# Nanobody substitutions against a putative nitroreductase from Dielma fastidiosa

Target sequence: MENKQLLRAIKMRHSRRSFQDKMIPADMLVSAIDQINETAGLHIQLLLNNPEAFDSLKKSYGMFRGVRHLIALVGSSDDPYLYEKLGYYGEMLVLRATASNLATCWVGGTYSKNDCRCQLLPHEELVAVIAVGYGEETISMKEKVITSVIHRRHKTYAQCTKLEGTPPEWFKYGVEAALLAPSALNAQPVIFTWKASTAYASIPEKRKIEQVDLGIAKYHFELGAGCGEFGWGNHAGFTVNDNV

Starting nanobody binder (numbered sequentially along the chain): QVQLVESGGGSVQAGGSLRLSCAASGSTLSIAYMGWFRQAPGKEREGVAALRSVDGKTYYADSVKGRFTVSLDNAKNTVYLQMNSLKPEDTALYYCAAINSYSLRPLTPSNYNYWGQGTQVTVSA

Predicted starting complex, target first:
């Protein structure tokens, strides 16, 4: 999938919580998942027709309707970067799904973990799921309320950066892409720092789930910047590709 | 939500062939893998062959590679197991199974959610 399509998907993406009862074309997602699992040593899984994970009103608080399919974000607890990697590669799948006209929503705790029909090998953890499907044509009242709250709390470029000197344009494009990223509770906890001619990405480490948000934001930044990649970990630096 | 019905079992002499069928009904579009498993008396159930529905990729246990072929007829929602060069060691109750999850281990019985009733295959010396 070309970077141009993914950049357009960043702008089109928004979290949907109401889905049609409809099968999805799974081939592109399965191909991407195969490549990610092999390269990154993860166990991400596509679960078709698993509505039981979202049938409990107590777990979902009535925020989800019609969820049938989900991406289970699984990997080894022995990986010190597990949560961040699942955020990074999970968002890659979100943007690929968006580019294919599918709707998505990151779900950290408002689903029934015991009713997810995924494989967990020894030492593996199910960190989060991504609801995936065709969005309902009518936006629900609960969905409208959530979207309104997210819009009022959206952070600015200045609120997400710490600048020592003038960064290059690719840093600005990276931050702008990252500002469009989803985050847990819409907290947008990731800060991008320009210091000593290097970009850094960090989280306050108030909650472990912020490591997922760090991975998501790093992927968005990399797409927007178009010239390099972050290392893994909190406060990791950005390496610019020599051939850009 | 998925029902699986096996057929085609029977008795054959060593070196012979049999073709098993598994007809799927219900929520068949959600099936990620269809697999064949077998259980001989006093042994654990084991994976034999599986087919990944999205791209037709196939998986085989080492003991059956080159002798067994799994295939799918999309029009009939039916998966087949063609068993050639049969050996007495292939004698078992053969099960069809299905799962809605694209995961790493399609020949592991504990990963499968839907099971058929089984069909007996007996290979005489």
């Amino acid at each position: 999938m070309e970077n141009k399509q993914l950049l357009r998907a960043i702008k089109m993406r928004h979290s949907r919580r109401s889905f049609q009862d409809k099968m999805i074309p799974a081939d592109m997602l399965v191909s991407a998942i195969d490549q990610i699992n092999e390269t990154a040593g993860l166990h991400i899984q596509l679960l078709l027709n698993n509505p039981e994970a979202f049938d409990s009103l107590k777990k979902s608080y009535g925020m989800f309707r019609g969820v049938r399919h989900l991406i289970a974000l699984v990997g080894s607890s022995d990986d010190p970067y597990l949560y961040e990697k699942l955020g990074y590669y999970g968002e890659m799948l979100v943007l690929r799904a968006t580019a294919s006209n599918l709707a998505t929503c990151w779900v950290g705790g408002t689903y029934s973990k015991n009713d997810c029909r995924c494989q967990l090998l020894p030492h593996e953890e199910l960190v989060a799921v991504i609801a995936v499907g065709y969005g309902e044509e009518t936006i629900s009242m609960k969905e409208k309320v959530i979207t309104s709250v997210i819009h009022r709390r959206h952070k600015t470029y200045a609120q997400c950066t710490k600048l020592e000197g003038t960064p290059p344009e690719w840093f600005k494009y990276g931050v702008e892409a990252a500002l469009l990223a989803p985050s847990a509770l819409n907290a947008q906890p990731v800060i991008f720092t320009w210091k000593a001619s290097t970009a850094y990405a960090s989280i306050p480490e108030k909650r472990k789930i912020e490591q997922v948000d760090l991975g998501i934001a790093k992927y968005h930044f990399e797409l927007g910047a178009g010239c390099g990649e972050f290392g893994w970990g909190n406060h990791a630096g950005f390496t610019v590709n020599d051939n850009v | 939500q998925v029902q699986l019905v096996e057929s085609g079992g029977g008795s054959v002499q060593a070196g012979g062939s049999l073709r098993l069928s598994c007809a799927a009904s219900g929520s068949t579009l959600s099936i990620a893998y269809m697999g064949w498993f077998r259980q001989a008396p006093g042994k654990e159930r084991e994976g034999v062959a599986a087919l990944r529905s999205v791209d037709g990729k196939t998986y085989y246990a080492d003991s059956v590679k080159g002798r067994f072929t799994v295939s799918l007829d999309n029009a009939k929602n039916t998966v087949y197991l063609q068993m050639n060069s049969l050996k007495p060691e292939d004698t078992a109750l053969y099960y069809c199974a299905a799962i809605n999850s694209y995961s790493l281990r399609p020949l592991t019985p504990s990963n499968y959610n839907y099971w058929g009733q089984g069909t007996q295959v007996t290979v005489s010396a």

All structures and outcomes here are computed predictions, not measurements.

## Round 1: S103G

Would S103G in CDR3 likely compromise the binder's hold on the target?

Prediction: Unlikely; the hold would probably tighten.

Binder Ser103 only grazes target His43, Gln45 and Gln119, whereas glycine makes a backbone hydrogen bond to His43. Binder Leu104 also trades its contact with His43 for Gln45 and Gln119. Glycine's flexibility may let the loop settle closer. This variant becomes the running best.

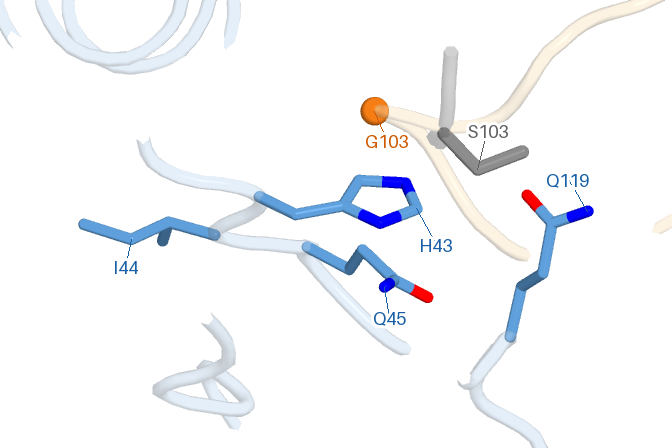
S103G near target His43, Ile44, Gln45 and Gln119, with the old side chain gray, the new one orange and target residues blue. Dashes in these pictures mark polar contacts in a single prediction; the text goes by what most predictions agree on, which may be fewer bonds.

## Round 2: Y102F

What binding outcome is expected for Y102F in CDR3, relative to the running best?

Prediction: Likely impaired.

Like binder Tyr102, phenylalanine rests against target Val30, Leu46 and Leu48 and shares a backbone hydrogen bond with Leu46. Elsewhere, binder Val54 loses contact with target Ala26. The hydroxyl may help seat the neighboring loops, though the contacts show no direct role for it. Tyr102 stays.

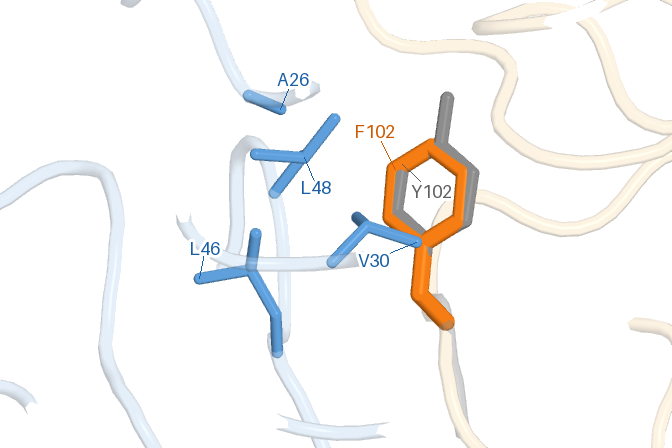
Y102F with target Ala26, Val30, Leu46 and Leu48.

## Round 3: L104F

If the binder carried L104F in CDR3, would its predicted binding get stronger?

Prediction: No, it would weaken instead.

Phenylalanine keeps binder Leu104's contacts with target Gln45 and Gln119 and adds Cys118. However, binder Ser101 loses its hydrogen bond to the backbone of target Arg117. The larger ring may displace the loop, costing more than the extra contact returns. Leu104 stays.

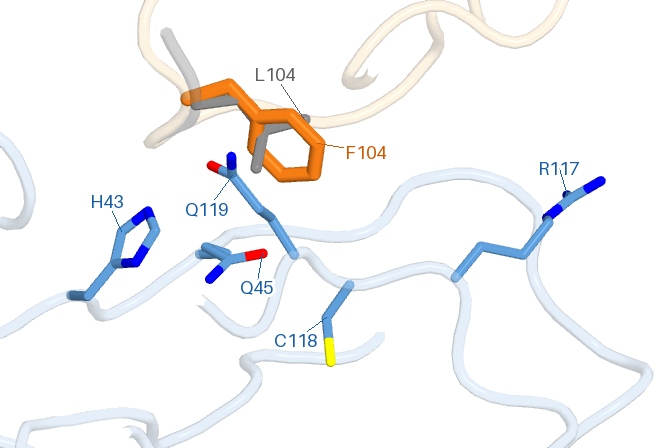
L104F with target His43, Gln45, Arg117, Cys118 and Gln119.

## Round 4: L29Q

Does L29Q in CDR1 reduce how well the binder is expected to hold the target?

Prediction: No, the hold is essentially unaffected.

Binder Leu29 only brushes target Met23, as does glutamine. So marginal a contact seems to tolerate either a hydrophobic or a polar side chain. The running best is unchanged.

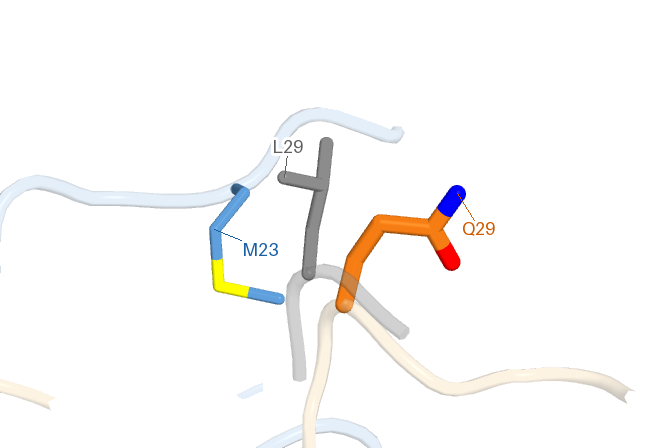
L29Q beside target Met23.

## Round 5: Y102M

Would Y102M in CDR3 likely compromise the binder's hold?

Prediction: Yes, and probably severely.

Binder Tyr102 covers target Val30, Leu46 and Leu48, but with methionine the complex cannot be modelled reliably. Hydrophobicity alone appears insufficient: a flexible chain may be a poor replacement for a broad, rigid ring. Y102M is dropped.

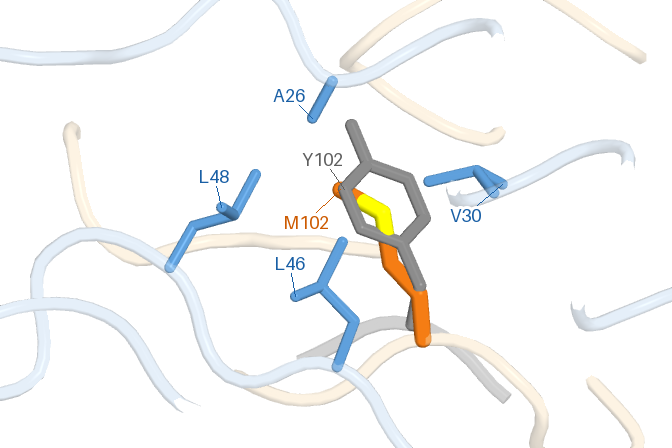
Y102M with target Ala26, Val30, Leu46 and Leu48.

## Round 6: L29V, V54R and N113Y

How is binding expected to change with L29V in CDR1, V54R in CDR2 and N113Y in CDR3?

Prediction: Likely much impaired relative to the running best.

Binder Val54 sits against a target helix at Ala26, Asp27 and Val30, while binder Leu29 and Asn113 only skim target Met23 and Arg117, respectively. The variant has no dependable binding position. Arginine could crowd the helix, but the three effects cannot be separated. None is kept.

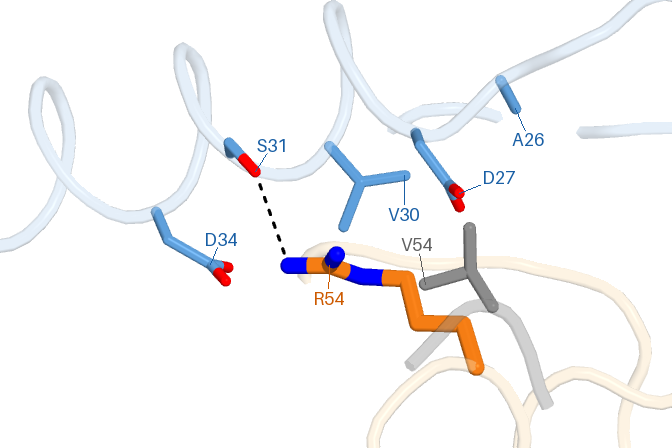
V54R with target Ala26, Asp27, Val30, Ser31 and Asp34.

## Round 7: T108Y

With T108Y in CDR3, would predicted binding get stronger?

Prediction: No, it would stay about the same.

Binder Thr108 is just within reach of target Gln119, and tyrosine finds no lasting contact. The added aromatic surface apparently has nothing to rest against. Thr108 stays.

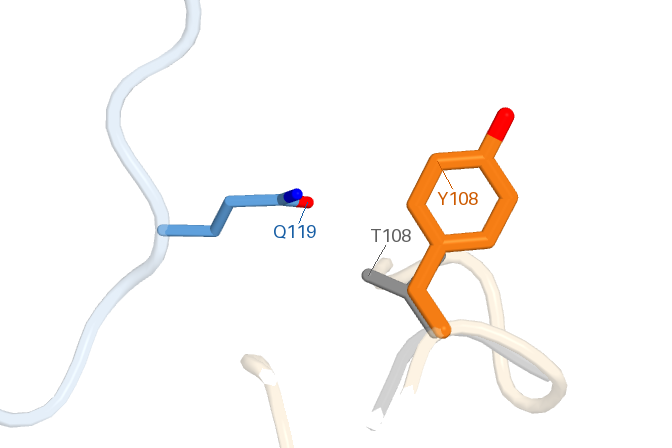
T108Y with target Gln119.

## Round 8: N113K

Does N113K in CDR3 reduce the binder's expected hold?

Prediction: Yes, the hold is reduced.

Binder Asn113 and its lysine replacement both make only glancing contact with target Arg117. Contacts alone do not explain the decline, but repulsion between the positively charged lysine and arginine is plausible. N113K is dropped.

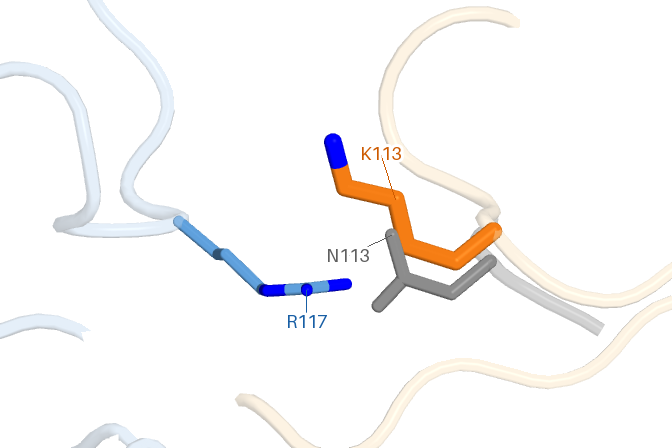
N113K beside target Arg117.

## Round 9: N100H, S101R and Y102H

Would N100H, S101R and Y102H, all in CDR3, likely compromise the hold?

Prediction: Yes, probably by a large margin.

In the running best, this binder stretch follows a target strand. Asn100 contacts target Leu48 and bonds to it backbone to backbone, Ser101 lies against Leu47 and hydrogen-bonds to the Arg117 backbone, and Tyr102 covers the hydrophobic patch. Changing all three leaves the complex uncertain. Positive charge near Arg117 or a smaller, more polar ring could contribute, but neither is tested alone. All three are discarded.

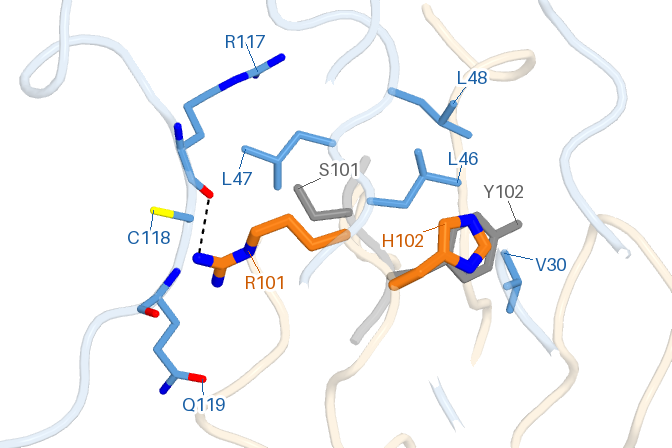
Y102H and S101R with target Val30, Leu46, Leu47, Leu48, Arg117, Cys118 and Gln119.

## Round 10: N113S

What binding outcome is expected for N113S in CDR3?

Prediction: Likely comparable to the running best.

Serine gives up binder Asn113's faint contact with target Arg117 at no evident cost. This suggests that lysine's penalty comes from its charge or length rather than from losing asparagine. Asn113 stays.

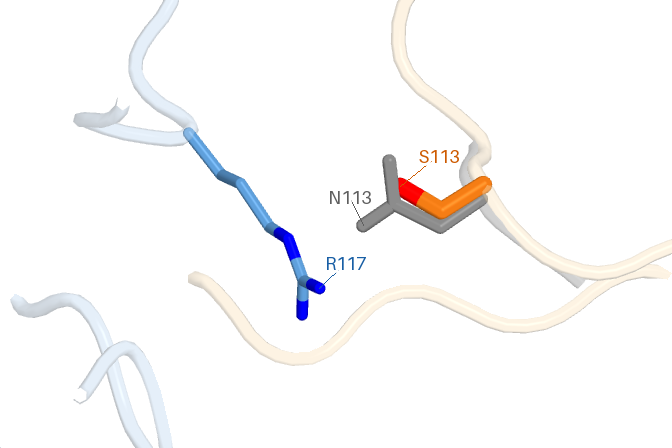
N113S with target Arg117.

## Round 11: S30G

If the binder carried S30G in CDR1, would its predicted binding get stronger?

Prediction: No, it would remain much the same.

Binder Ser30 lightly touches target Met23, Leu48 and Asn49; glycine grazes only the last two. Binder Leu29 gains contact and a backbone hydrogen bond with target Asn49, and binder Arg52 meets target Val30. Meanwhile, binder Asn100, Ser101 and Gly103 lose their hydrogen bonds to target Leu48, Arg117 and His43, respectively. The gains and losses seem to cancel, and Ser30 stays.

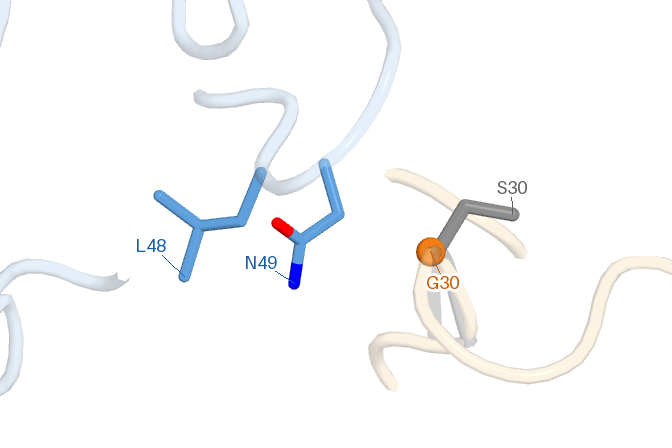
S30G with target Leu48 and Asn49, the old binder superimposed on the new pose.

## Round 12: S101G

Does S101G in CDR3 reduce the binder's expected hold?

Prediction: No, the hold is about the same.

Binder Ser101 rests on target Leu47 and hydrogen-bonds to the Arg117 backbone, while glycine merely skims Leu46, Leu47 and Leu48. The contacts do not explain why this loss is tolerated, but the serine side chain appears dispensable. The running best keeps Ser101.

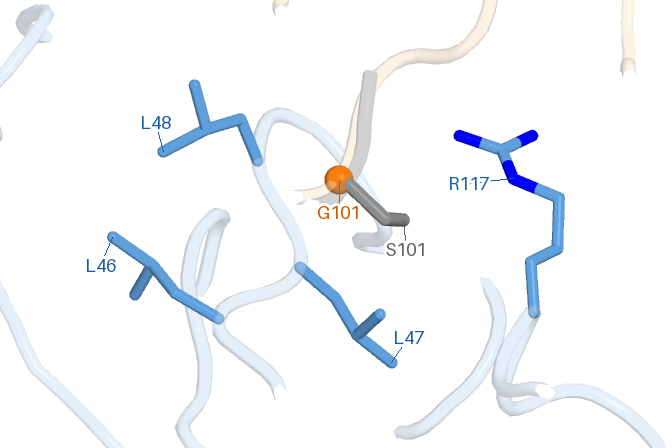
S101G with target Leu46, Leu47, Leu48 and Arg117.

## Round 13: Y102S

Would Y102S in CDR3 likely compromise the hold?

Prediction: Yes, probably greatly.

Serine offers a hydroxyl without binder Tyr102's ring, and no convincing complex emerges. It is presumably too small to cover target Val30, Leu46 and Leu48. Y102S is dropped.

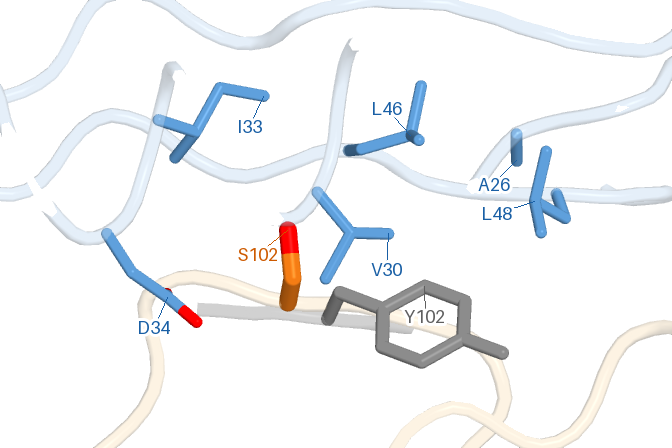
Y102S with target Ala26, Val30, Ile33, Asp34, Leu46 and Leu48.

## Round 14: Y102D

What is the expected effect of Y102D in CDR3 on binding?

Prediction: Likely far weaker than the running best.

Aspartate replaces the binder's ring with a short, charged group, and the binder's placement becomes unreliable. Burying a carboxylate against target Val30, Leu46 and Leu48 would probably shed water without a compensating partner. Tyr102 stays.

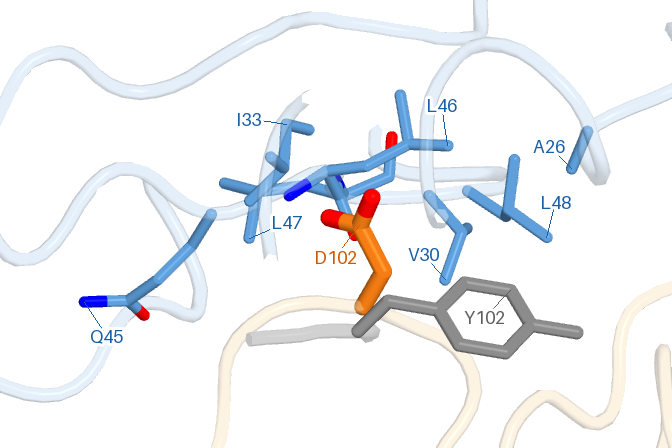
Y102D superimposed on the earlier design's pose, with target Ala26, Val30, Ile33, Gln45, Leu46, Leu47 and Leu48.

## Round 15: V54T, S101R and N111G

With V54T in CDR2, and S101R and N111G in CDR3, would predicted binding get stronger?

Prediction: No, it would weaken sharply.

These substitutions affect binder Val54's contact with the target helix, Ser101's contacts with target Leu47 and Arg117, and Asn111's contact and hydrogen bond with target Gln119. No trustworthy arrangement results. S101R also appears in round 9, which makes it a suspect, but it is never tested alone. None is kept.

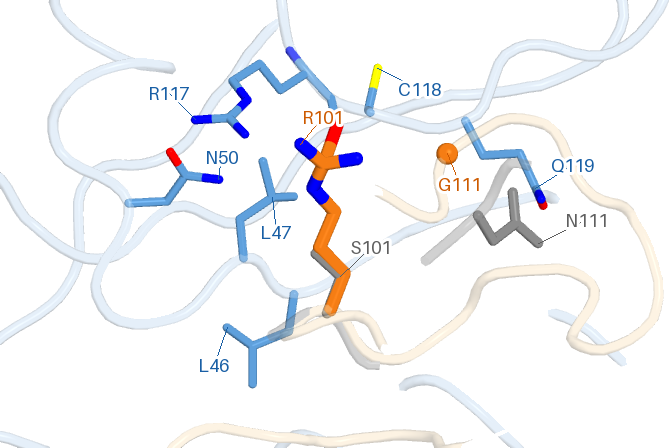
S101R and N111G with target Leu46, Leu47, Asn50, Arg117, Cys118 and Gln119.

## Round 16: R105I

Does R105I in CDR3 reduce the binder's expected hold?

Prediction: No, the hold becomes firmer.

In the running best, binder Arg105 scarcely reaches target Gln119. Isoleucine nestles against it and makes a backbone hydrogen bond to it, although binder Leu104 loses contact with target Gln45. A compact, branched side chain may seat this part of the loop better than a long, charged one. R105I joins S103G in the running best.

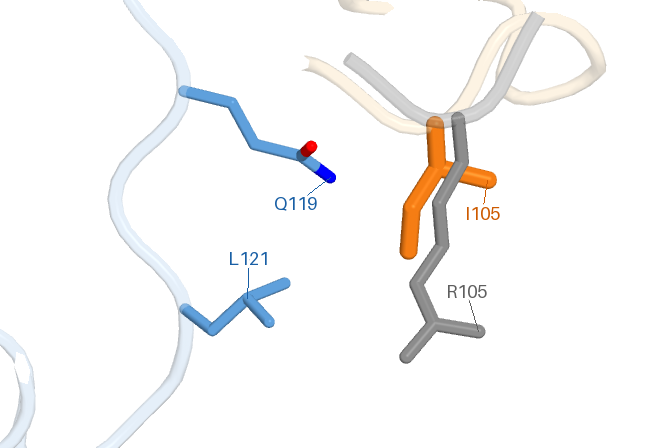
R105I with target Gln119 and Leu121.

## Round 17: M34V, I99V and N100E

Would M34V in CDR1, with I99V and N100E in CDR3, likely compromise the hold?

Prediction: Unlikely; the hold would probably tighten.

Binder positions 34 and 99 have no sustained target contact before or after. Binder Glu100 preserves Asn100's backbone hydrogen bond with target Leu48, no longer rests against that residue, and gains contact and a hydrogen bond with Asn49, plus a salt bridge with Arg117. That charge pairing is a plausible explanation, but the two valines could help by shaping the loops, so no single substitution earns the credit. All three are carried forward.

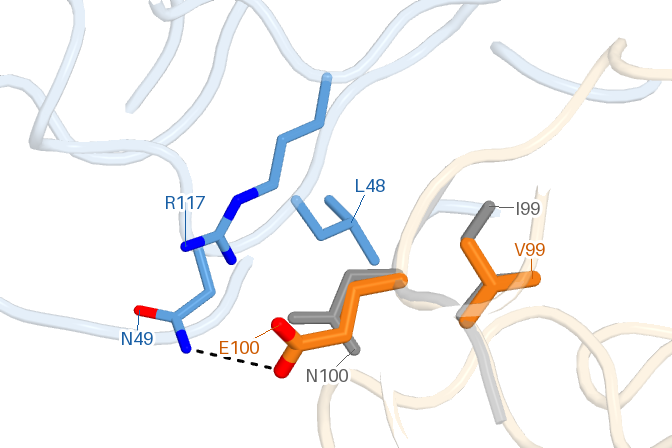
N100E and I99V with target Leu48, Asn49 and Arg117.

## The overall best design

The best design combines M34V, I99V, N100E, S103G and R105I. It is predicted to bind far better than the starting nanobody, with a confidently modelled interface.

Its sequence: QVQLVESGGGSVQAGGSLRLSCAASGSTLSIAYVGWFRQAPGKEREGVAALRSVDGKTYYADSVKGRFTVSLDNAKNTVYLQMNSLKPEDTALYYCAAVESYGLIPLTPSNYNYWGQGTQVTVSA

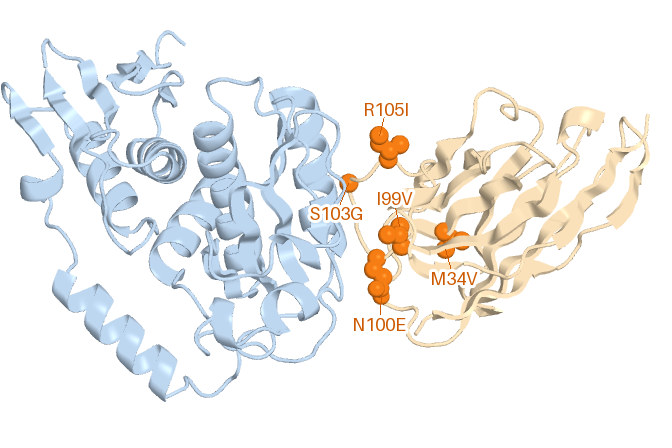
The whole final complex, with the target pale blue, the binder pale orange and side chains that differ from the start as orange spheres.

## What this target wants from a binder

The predictions favor a CDR3 that runs along the target's Gln45 to Leu47 strand, with backbone hydrogen bonds from binder positions 100 and 102 to target Leu48 and Leu46. They most clearly favor tyrosine at binder position 102, over the hydrophobic patch of target Val30, Leu46 and Leu48. Phenylalanine fares worse there, and methionine, serine and aspartate far worse.

Around that anchor, the predictions favor glycine at binder position 103 near target His43, leucine over phenylalanine at 104, and isoleucine at 105, which meets target Gln119 and Leu121 in the final model. Serine and glycine both suit binder position 101. Glutamate at 100 complements target Asn49 and Arg117, though its support comes only in combination with Val34 and Val99 in the binder.

The final model also retains binder Arg52's salt bridge with target Asp34, Val54 against the target helix, and Asn111's hydrogen bond to target Gln119, none tested individually. The single substitutions tried at binder positions 29, 30 and 108 make little predicted difference. The predictions argue against losing Tyr102, adding bulk at 104, and placing positive charge near target Arg117, as with lysine at binder position 113 and possibly arginine at 101.